# A nanobody against the mixed apolar and polar surface of an L,D-transpeptidase catalytic domain

The target was the L,D-TPase catalytic domain-containing protein from Pseudomonadota, a member of an enzyme family that cross-links bacterial cell walls. The chosen site poses a mixed chemical problem. Exposed strand edges offer backbone hydrogen bonds, apolar loop residues need greasy partners, and acidic and polar groups lie close by. A binder must satisfy all of these at once. The binder was a nanobody, whose three variable loops (CDR1, CDR2 and CDR3) carry most of the contacts. No measured affinities support what follows: the structures and the outcomes alike are computed predictions.

Target sequence: MAEWIVDAADNLGLPFVIVDKTDARVFVFDAGGRILGAAPALLGVARGDHTVPGIGDREYSDMPPEDRTTPAGRFVAALGRNLRGEDVVWVDYDSAVSLHRVITTQPKERRLQRLATPTPLDNRISYGCINVPARFYEKVVSPAFTGTNGIVYVLPETRSVREVFGSYDVEQWVRHQSVVQAP

Starting nanobody: QVQLVESGGGLVQAGGSLRLSCAASGATLSNFLWTWFRQAPGKEREFVAAVNGLGGATTYLPSVKGRFTISRDNAKNTVYLQMSSLKPEDTAVYYCGGVPPAGRQFSLSDFYWGQGTQVTVSS

Residues are numbered sequentially along each chain. In the starting model, the binder's CDR3 ran beside the target strand from Gly73 to Ala77, and its Arg104 formed a salt bridge with the target's Asp94. The binder's Leu33, Phe47 and Phe111 packed against the target's Leu12. This design was the first running best.

## CDR2 beside the Thr148 loop

Step 1 introduced p.Asn52Asp in CDR2. The original asparagine hydrogen-bonded to the target's Thr148. The mutation was predicted to weaken binding, and the starting design was kept. The modelled aspartate nevertheless held the bond to Thr148, added hydrogen bonds to the side chain and backbone of Asn149, and packed on Leu14. These contacts do not explain the poorer outcome.

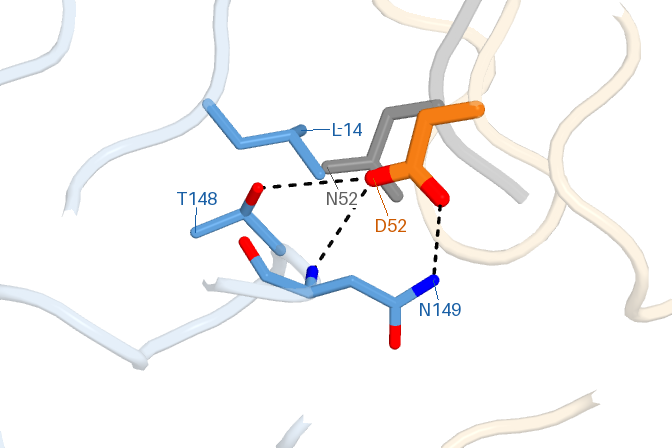
Close-up of p.Asn52Asp, with the old side chain in gray, the new one in orange and the target's Leu14, Thr148 and Asn149 in blue. Dashes in these pictures mark polar contacts in a single prediction; the text counts only contacts that most of the models share.

## CDR3 along the Gly73–Ala77 strand

Step 2 combined p.Val99Ile, p.Arg104Ser and p.Gln105Leu. Val99 had made slight contact with the target's Leu12 and Val76. Arg104 paired with Asp94 and, through its backbone, with Val76, while Gln105 packed on Gly73 and Phe75. The modelled interaction became much weaker, and the running best stayed unchanged. The model gave no dependable placement for the three new residues. Loss of arginine's positive charge opposite Asp94 may have contributed, but the mutations were not separated.

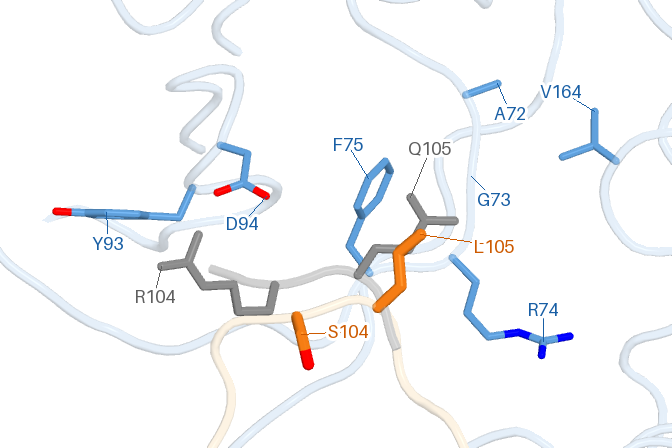
Close-up of p.Gln105Leu and p.Arg104Ser, with the target's Ala72, Gly73, Arg74, Phe75, Tyr93, Asp94 and Val164.

Step 3 tested p.Ala102Gly alone on the starting design. The alanine packed against the target's Val76 and Ala77. The glycine variant was expected to be a far weaker binder and was set aside. Its binding arrangement could not be modelled with confidence. The mutation removes only a methyl group, and the contacts do not show why so small a change should matter so much.

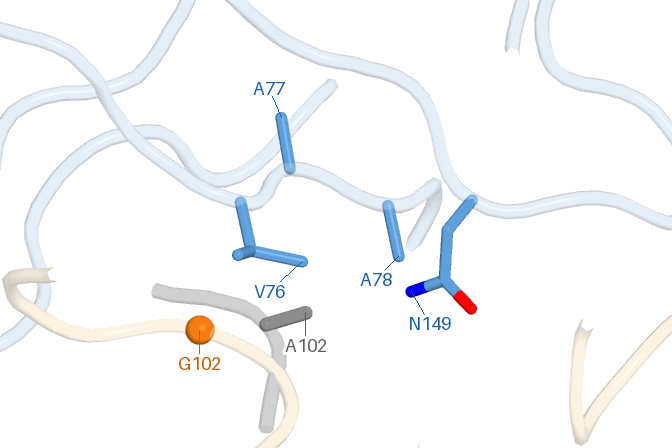
Close-up of p.Ala102Gly, the variant laid onto the earlier design's pose, with the target's Val76, Ala77, Ala78 and Asn149.

Step 4 placed a large aromatic ring nearby through p.Pro101Trp. The proline had made only marginal contact with the target's Val76. The modelled interface deteriorated sharply, leaving the starting design as the running best. No reliable contacts could be assigned to the tryptophan. Its bulk was probably hard to accommodate at this position.

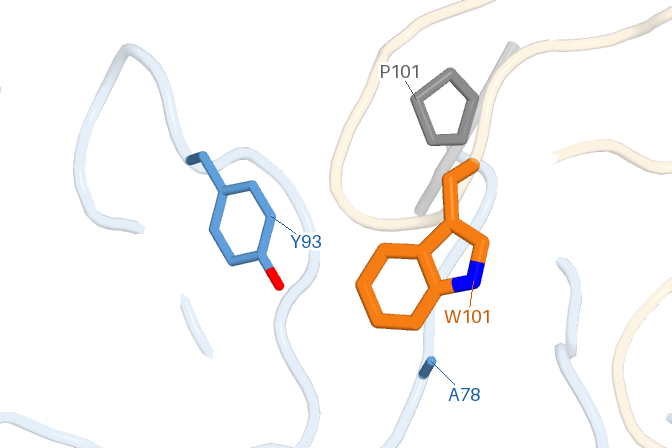
Close-up of p.Pro101Trp, with the target's Ala78 and Tyr93.

Step 5 exchanged one aromatic residue for a larger one, p.Phe106Trp. The phenylalanine packed on the target's Arg74, Phe75, Val76 and Ile151, and its backbone hydrogen-bonded to Arg74. Predicted binding was weaker, though the drop was smaller than in the preceding step, and the mutation was not retained. The position of the tryptophan was uncertain. The larger ring may have fitted poorly where phenylalanine had packed.

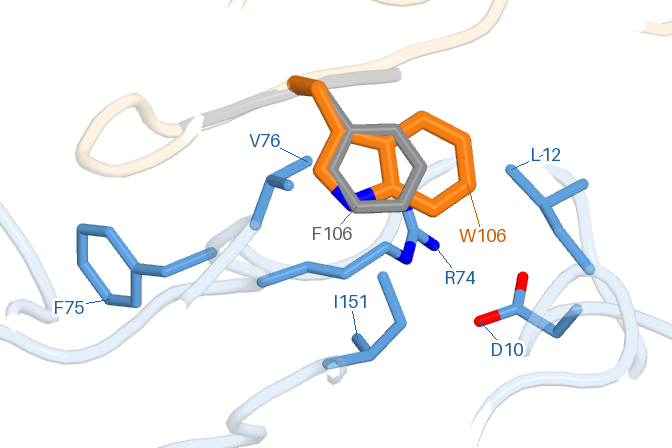
Close-up of p.Phe106Trp, with the target's Asp10, Leu12, Arg74, Phe75, Val76 and Ile151.

## The CDR2 tip and the centre of CDR3

Step 6 shortened a CDR2 side chain through p.Leu54Ala. The leucine lay at the edge of contact with the target's Ala78, Gly147, Thr148 and Asn149. The mutation was predicted to weaken binding, and the starting design again remained the running best. Alanine kept no lasting contact with the target. The loss of apolar surface is a plausible reason.

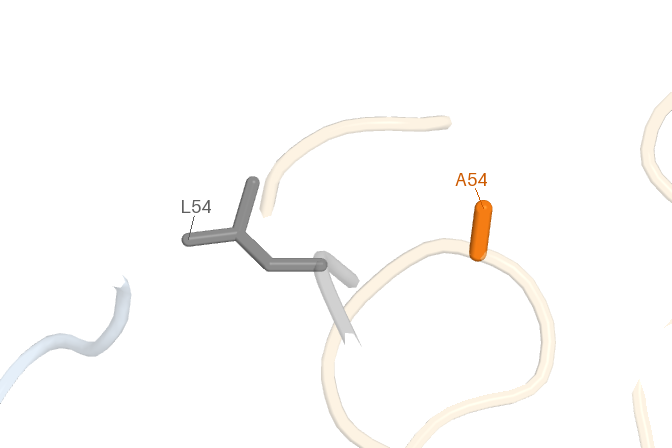
Close-up of p.Leu54Ala, the old binder laid onto the new pose, with no target residue close enough to be drawn.

Step 7 joined p.Ala57Thr in CDR2 to p.Gln105Leu and p.Phe106Asn in CDR3. Ala57 had no steady contact. Gln105 packed on the target's Gly73 and Phe75, while Phe106 packed on Arg74, Phe75, Val76 and Ile151 and formed backbone bonds with Arg74. Together, the mutations were predicted to strengthen binding, and all three were carried forward in a new running best.

The whole binder shifted on the target. Thr57 came near Gly147 and Thr148. Leu105 packed on Phe75 and Val76, and its backbone took up hydrogen bonding with Arg74. The side chain of Asn106 bonded to Arg74's backbone. Elsewhere, Ala102 moved from Val76 to Trp90 and Tyr93, and Gly103 exchanged a backbone bond with Tyr93 for one with Val91. Arg104 lost its backbone bond with Val76. Leucine's apolar side chain plausibly suited Phe75 and Val76, but the gain belongs to the set and cannot be assigned to one mutation.

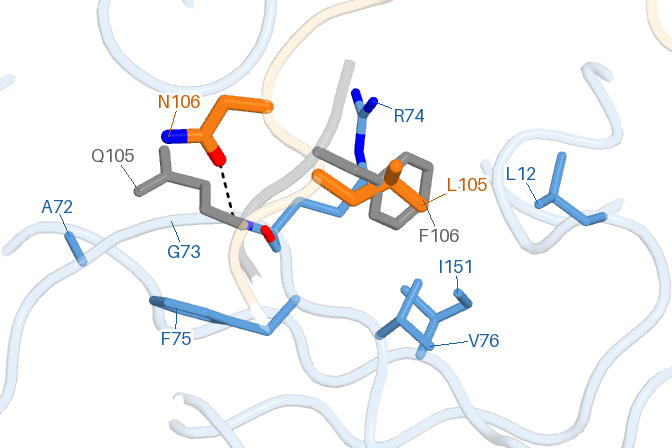
Close-up of p.Phe106Asn and p.Gln105Leu, with the target's Leu12, Ala72, Gly73, Arg74, Phe75, Val76 and Ile151.

## CDR3 and CDR1 in the shifted pose

Step 8 built p.Ala102Gly, p.Arg104Ser and p.Leu108Arg on the new running best. There, Ala102 packed on the target's Trp90 and Tyr93, Arg104 on Phe75, and Leu108 on Tyr168. The combination was expected to be a much weaker binder and was dropped. The model found no trustworthy position for the altered residues. Loss of side-chain packing at several points may have mattered, though no single mutation can be blamed.

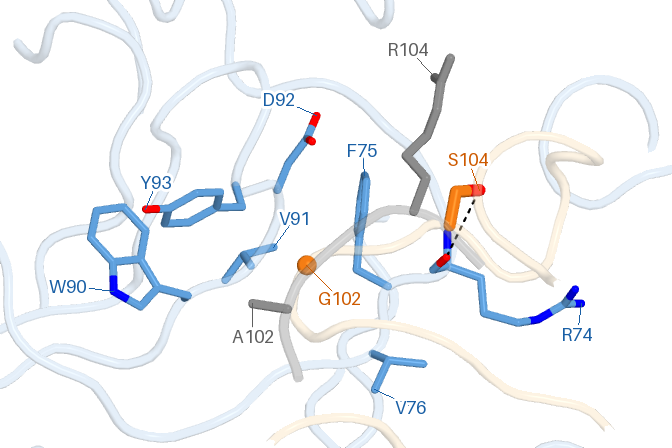
Close-up of p.Ala102Gly and p.Arg104Ser, with the target's Arg74, Phe75, Val76, Trp90, Val91, Asp92 and Tyr93.

Step 9 changed all three loops through p.Leu33Asp, p.Asn52His and p.Pro101Ala. Leu33 packed on the target's Leu14, and Asn52 lay loosely against Gly147, Thr148 and Asn149. The backbone of Pro101 hydrogen-bonded to Asn149. The modelled interface deteriorated severely, so the design from step 7 stayed in place. No secure contacts were resolved for the replacements. Setting a charged aspartate against apolar Leu14 is a likely handicap, but its share of the loss is unknown.

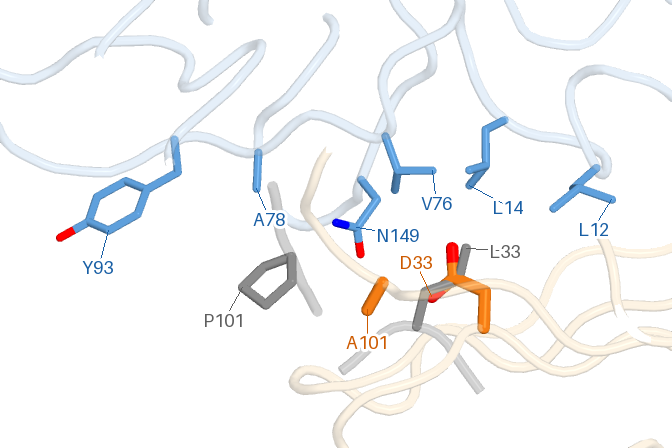
Close-up of p.Leu33Asp and p.Pro101Ala, with the target's Leu12, Leu14, Val76, Ala78, Tyr93 and Asn149.

Step 10 altered only the leucine introduced in step 7, through p.Leu105Glu. That leucine packed on the target's Phe75 and Val76 while its backbone bonded with Arg74. Predicted binding was much weaker, and Leu105 was retained. The glutamate variant had no well-defined binding arrangement. A negative charge probably suited this apolar contact poorly.

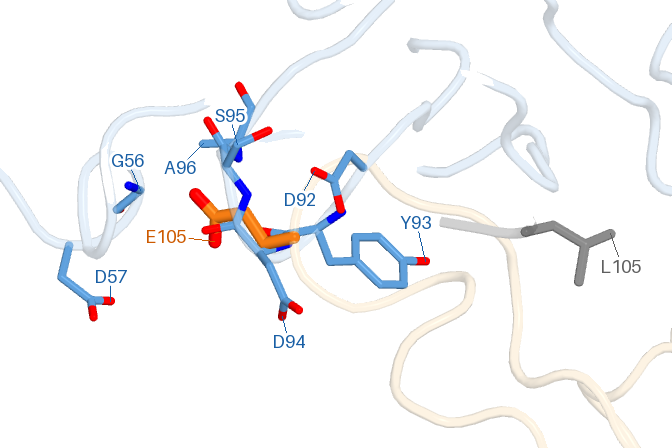
Close-up of p.Leu105Glu, the variant laid onto the earlier design's pose, with the target's Gly56, Asp57, Asp92, Tyr93, Asp94, Ser95 and Ala96.

## CDR2 over the Gly147–Asn149 loop

Step 11 returned to p.Asn52Asp, now in the shifted pose. Here the asparagine only grazed the target's Gly147, Thr148 and Asn149. The modelled interaction became stronger, and the aspartate entered the running best. It hydrogen-bonded to Thr148 and to both the side chain and backbone of Asn149, and packed on Leu14.

Nearby, Leu33 and Ala50 gained packing on Leu12, and Thr57 gained packing on Gly13. Thr59 lost its contact with Gly13, and Gly103 its backbone bond with Val91. The new polar bonds offer a reasonable explanation in this pose. The different outcome in step 1 shows that the value of aspartate depended on its surroundings.

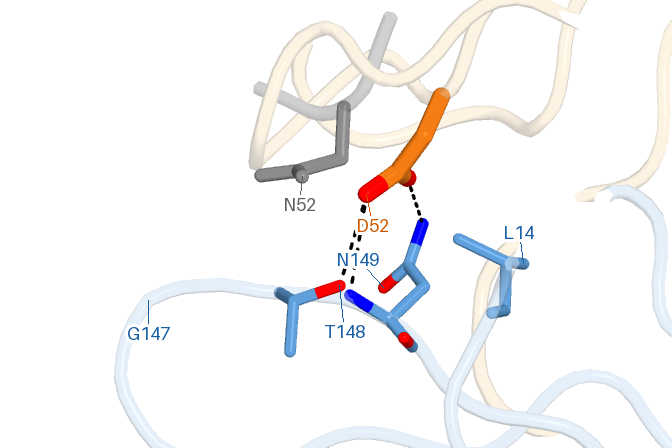
Close-up of p.Asn52Asp, with the target's Leu14, Gly147, Thr148 and Asn149.

Step 12 tested p.Leu54Glu. The leucine now packed on the target's Gly147 and Thr148. The mutation was predicted to weaken binding, and Leu54 was kept. Glutamate still packed on Ala78, Thr148 and Asn149, so contact alone did not preserve the prediction.

Around it, Leu33 moved from Leu12 to Leu14, Phe37 gained Leu12 and Phe47 gained Ala9. Ala50 lost Leu12, and Asp52 lost Leu14. Replacing an apolar side chain with a charged one may have been unfavorable here, in keeping with the loss seen when the leucine was shortened.

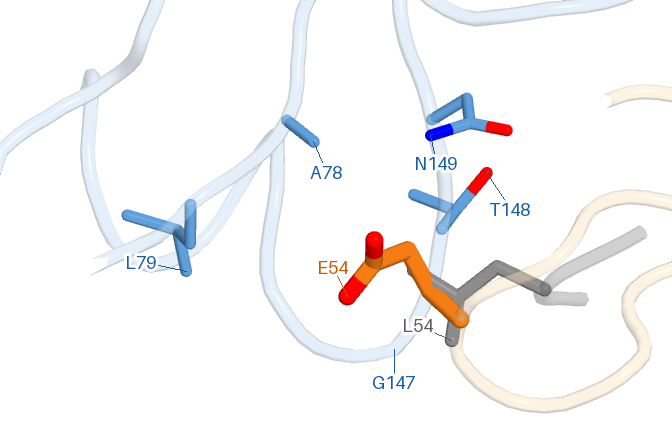
Close-up of p.Leu54Glu, with the target's Ala78, Leu79, Gly147, Thr148 and Asn149.

## From the Leu12 contact to the Val76–Tyr93 backbone

Step 13 isolated an acidic residue in CDR1 through p.Leu33Glu. The leucine packed on the target's Leu12 and Val76. The variant was expected to be a far weaker binder, and the running best did not change. Glutamate could not be placed reliably. Its charge was probably a poor match for these two apolar side chains.

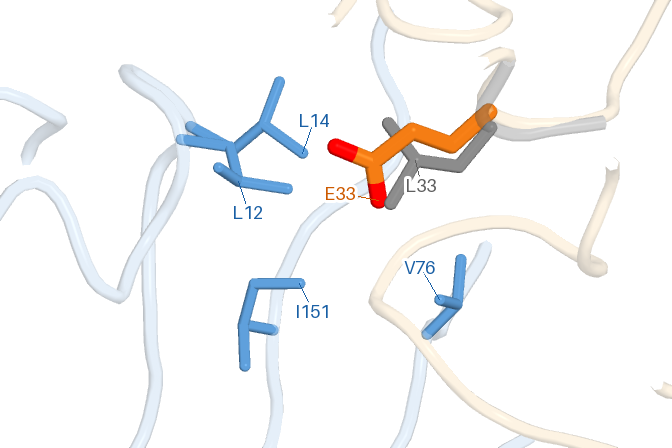
Close-up of p.Leu33Glu, the variant laid onto the earlier design's pose, with the target's Leu12, Leu14, Val76 and Ile151.

Step 14 tried p.Ala102Gly on the current background. The alanine now packed on the target's Trp90, Val91, Asp92 and Tyr93, and its backbone bonded with the backbones of Val76 and Tyr93. The modelled interface improved, and glycine was carried forward. Both backbone partners remained, although the side-chain packing disappeared.

Pro101 gained packing on Ala78, while Asn106 lost Val164. The methyl group was apparently dispensable in this setting, but the contacts do not explain why its removal helped here after the large loss in step 3.

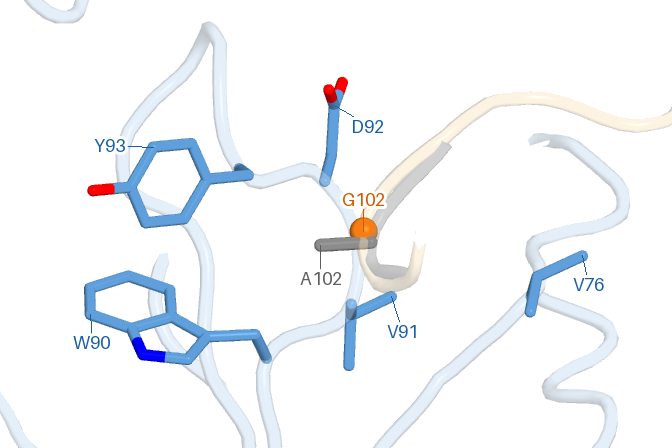
Close-up of p.Ala102Gly, with the target's Val76, Trp90, Val91, Asp92 and Tyr93.

## The margins of CDR2 and CDR3

Step 15 added a small polar side chain through p.Gly55Ser. The glycine had only light contact with the target's Gly147 and Thr148. Predicted binding was essentially unchanged, so the running best was kept. The serine packed on Thr148, a contact that evidently brought no clear predicted benefit.

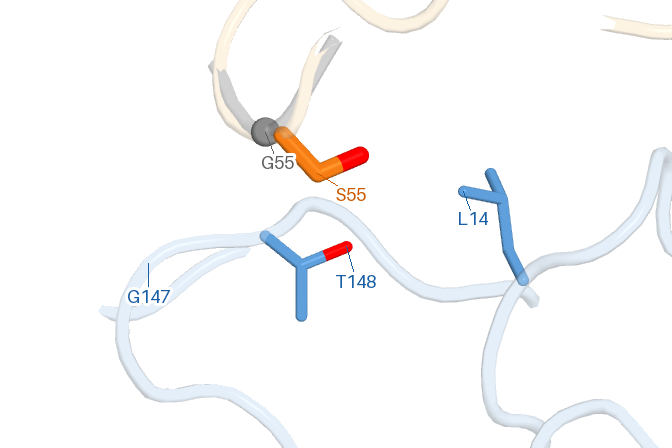
Close-up of p.Gly55Ser, with the target's Leu14, Gly147 and Thr148.

Step 16 introduced a positive charge through p.Pro100Arg. The proline touched the target's Val76 only lightly. The modelled interaction stayed at about the same strength, and the mutation was not adopted. The arginine reached the edges of Val76, Tyr93 and Asp94.

Arg104 gained hydrogen bonds to Thr51 and the backbone of Ala72, and Asn106 packed on Arg74. In exchange, Ala50 lost Leu12 and Leu105 lost a backbone bond to Arg74. These gains and losses may have offset one another.

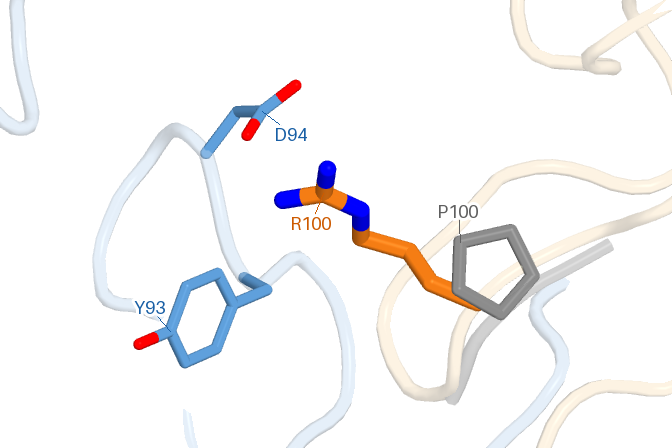
Close-up of p.Pro100Arg, with the target's Tyr93 and Asp94.

The best design overall was the one reached at step 14. It carried p.Asn52Asp, p.Ala57Thr, p.Ala102Gly, p.Gln105Leu and p.Phe106Asn, and was predicted to bind much more strongly than the starting nanobody.

Final nanobody: QVQLVESGGGLVQAGGSLRLSCAASGATLSNFLWTWFRQAPGKEREFVAAVDGLGGTTTYLPSVKGRFTISRDNAKNTVYLQMSSLKPEDTAVYYCGGVPPGGRLNSLSDFYWGQGTQVTVSS

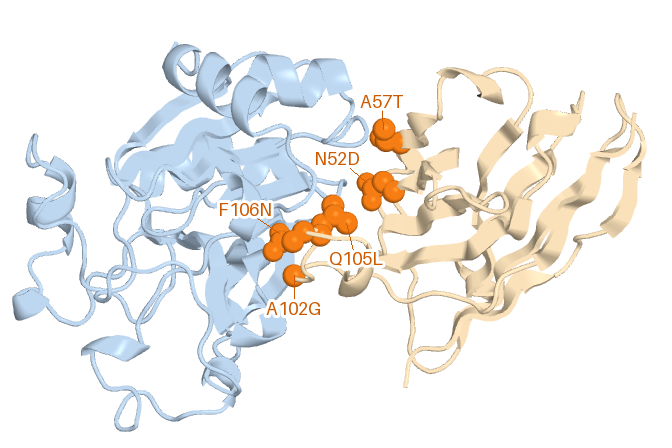
The whole final complex, with the target in pale blue, the binder in pale orange and the side chains that differ from the start as orange spheres.

## What this target wants from a binder

The predictions favored an apolar side chain at binder position 33, facing the target's Leu12 and Val76. Glutamate alone was strongly unfavorable there, and aspartate appeared in a combination that also fared badly. Leucine was likewise preferred at position 54, where both alanine and glutamate weakened predicted binding.

In CDR3, leucine at position 105 suited the apolar side chains of Phe75 and Val76, whereas glutamate did not. Leucine's own benefit remains unproven because it arrived with other mutations. Asparagine at 106 could bond to Arg74's backbone, but its contribution is equally unresolved, as is that of threonine at 57. Tryptophan was disfavored at 101 and 106.

Arginine at 104 is worth keeping: it paired with Asp94 at the start and with Asp92 in the final model. Serine there appeared only in combinations that fared badly, so its separate effect is unknown. Positions 55 and 100 tolerated the single changes tried, without clear gain.

Two positions depended on context. Aspartate at 52 and glycine at 102 were unfavorable in the starting design but favorable later. The predictions therefore favor preserving the backbone pairing with Val76, Tyr93 and Arg74, matching apolar surfaces with apolar side chains, and retesting polar or small residues once the pose has changed.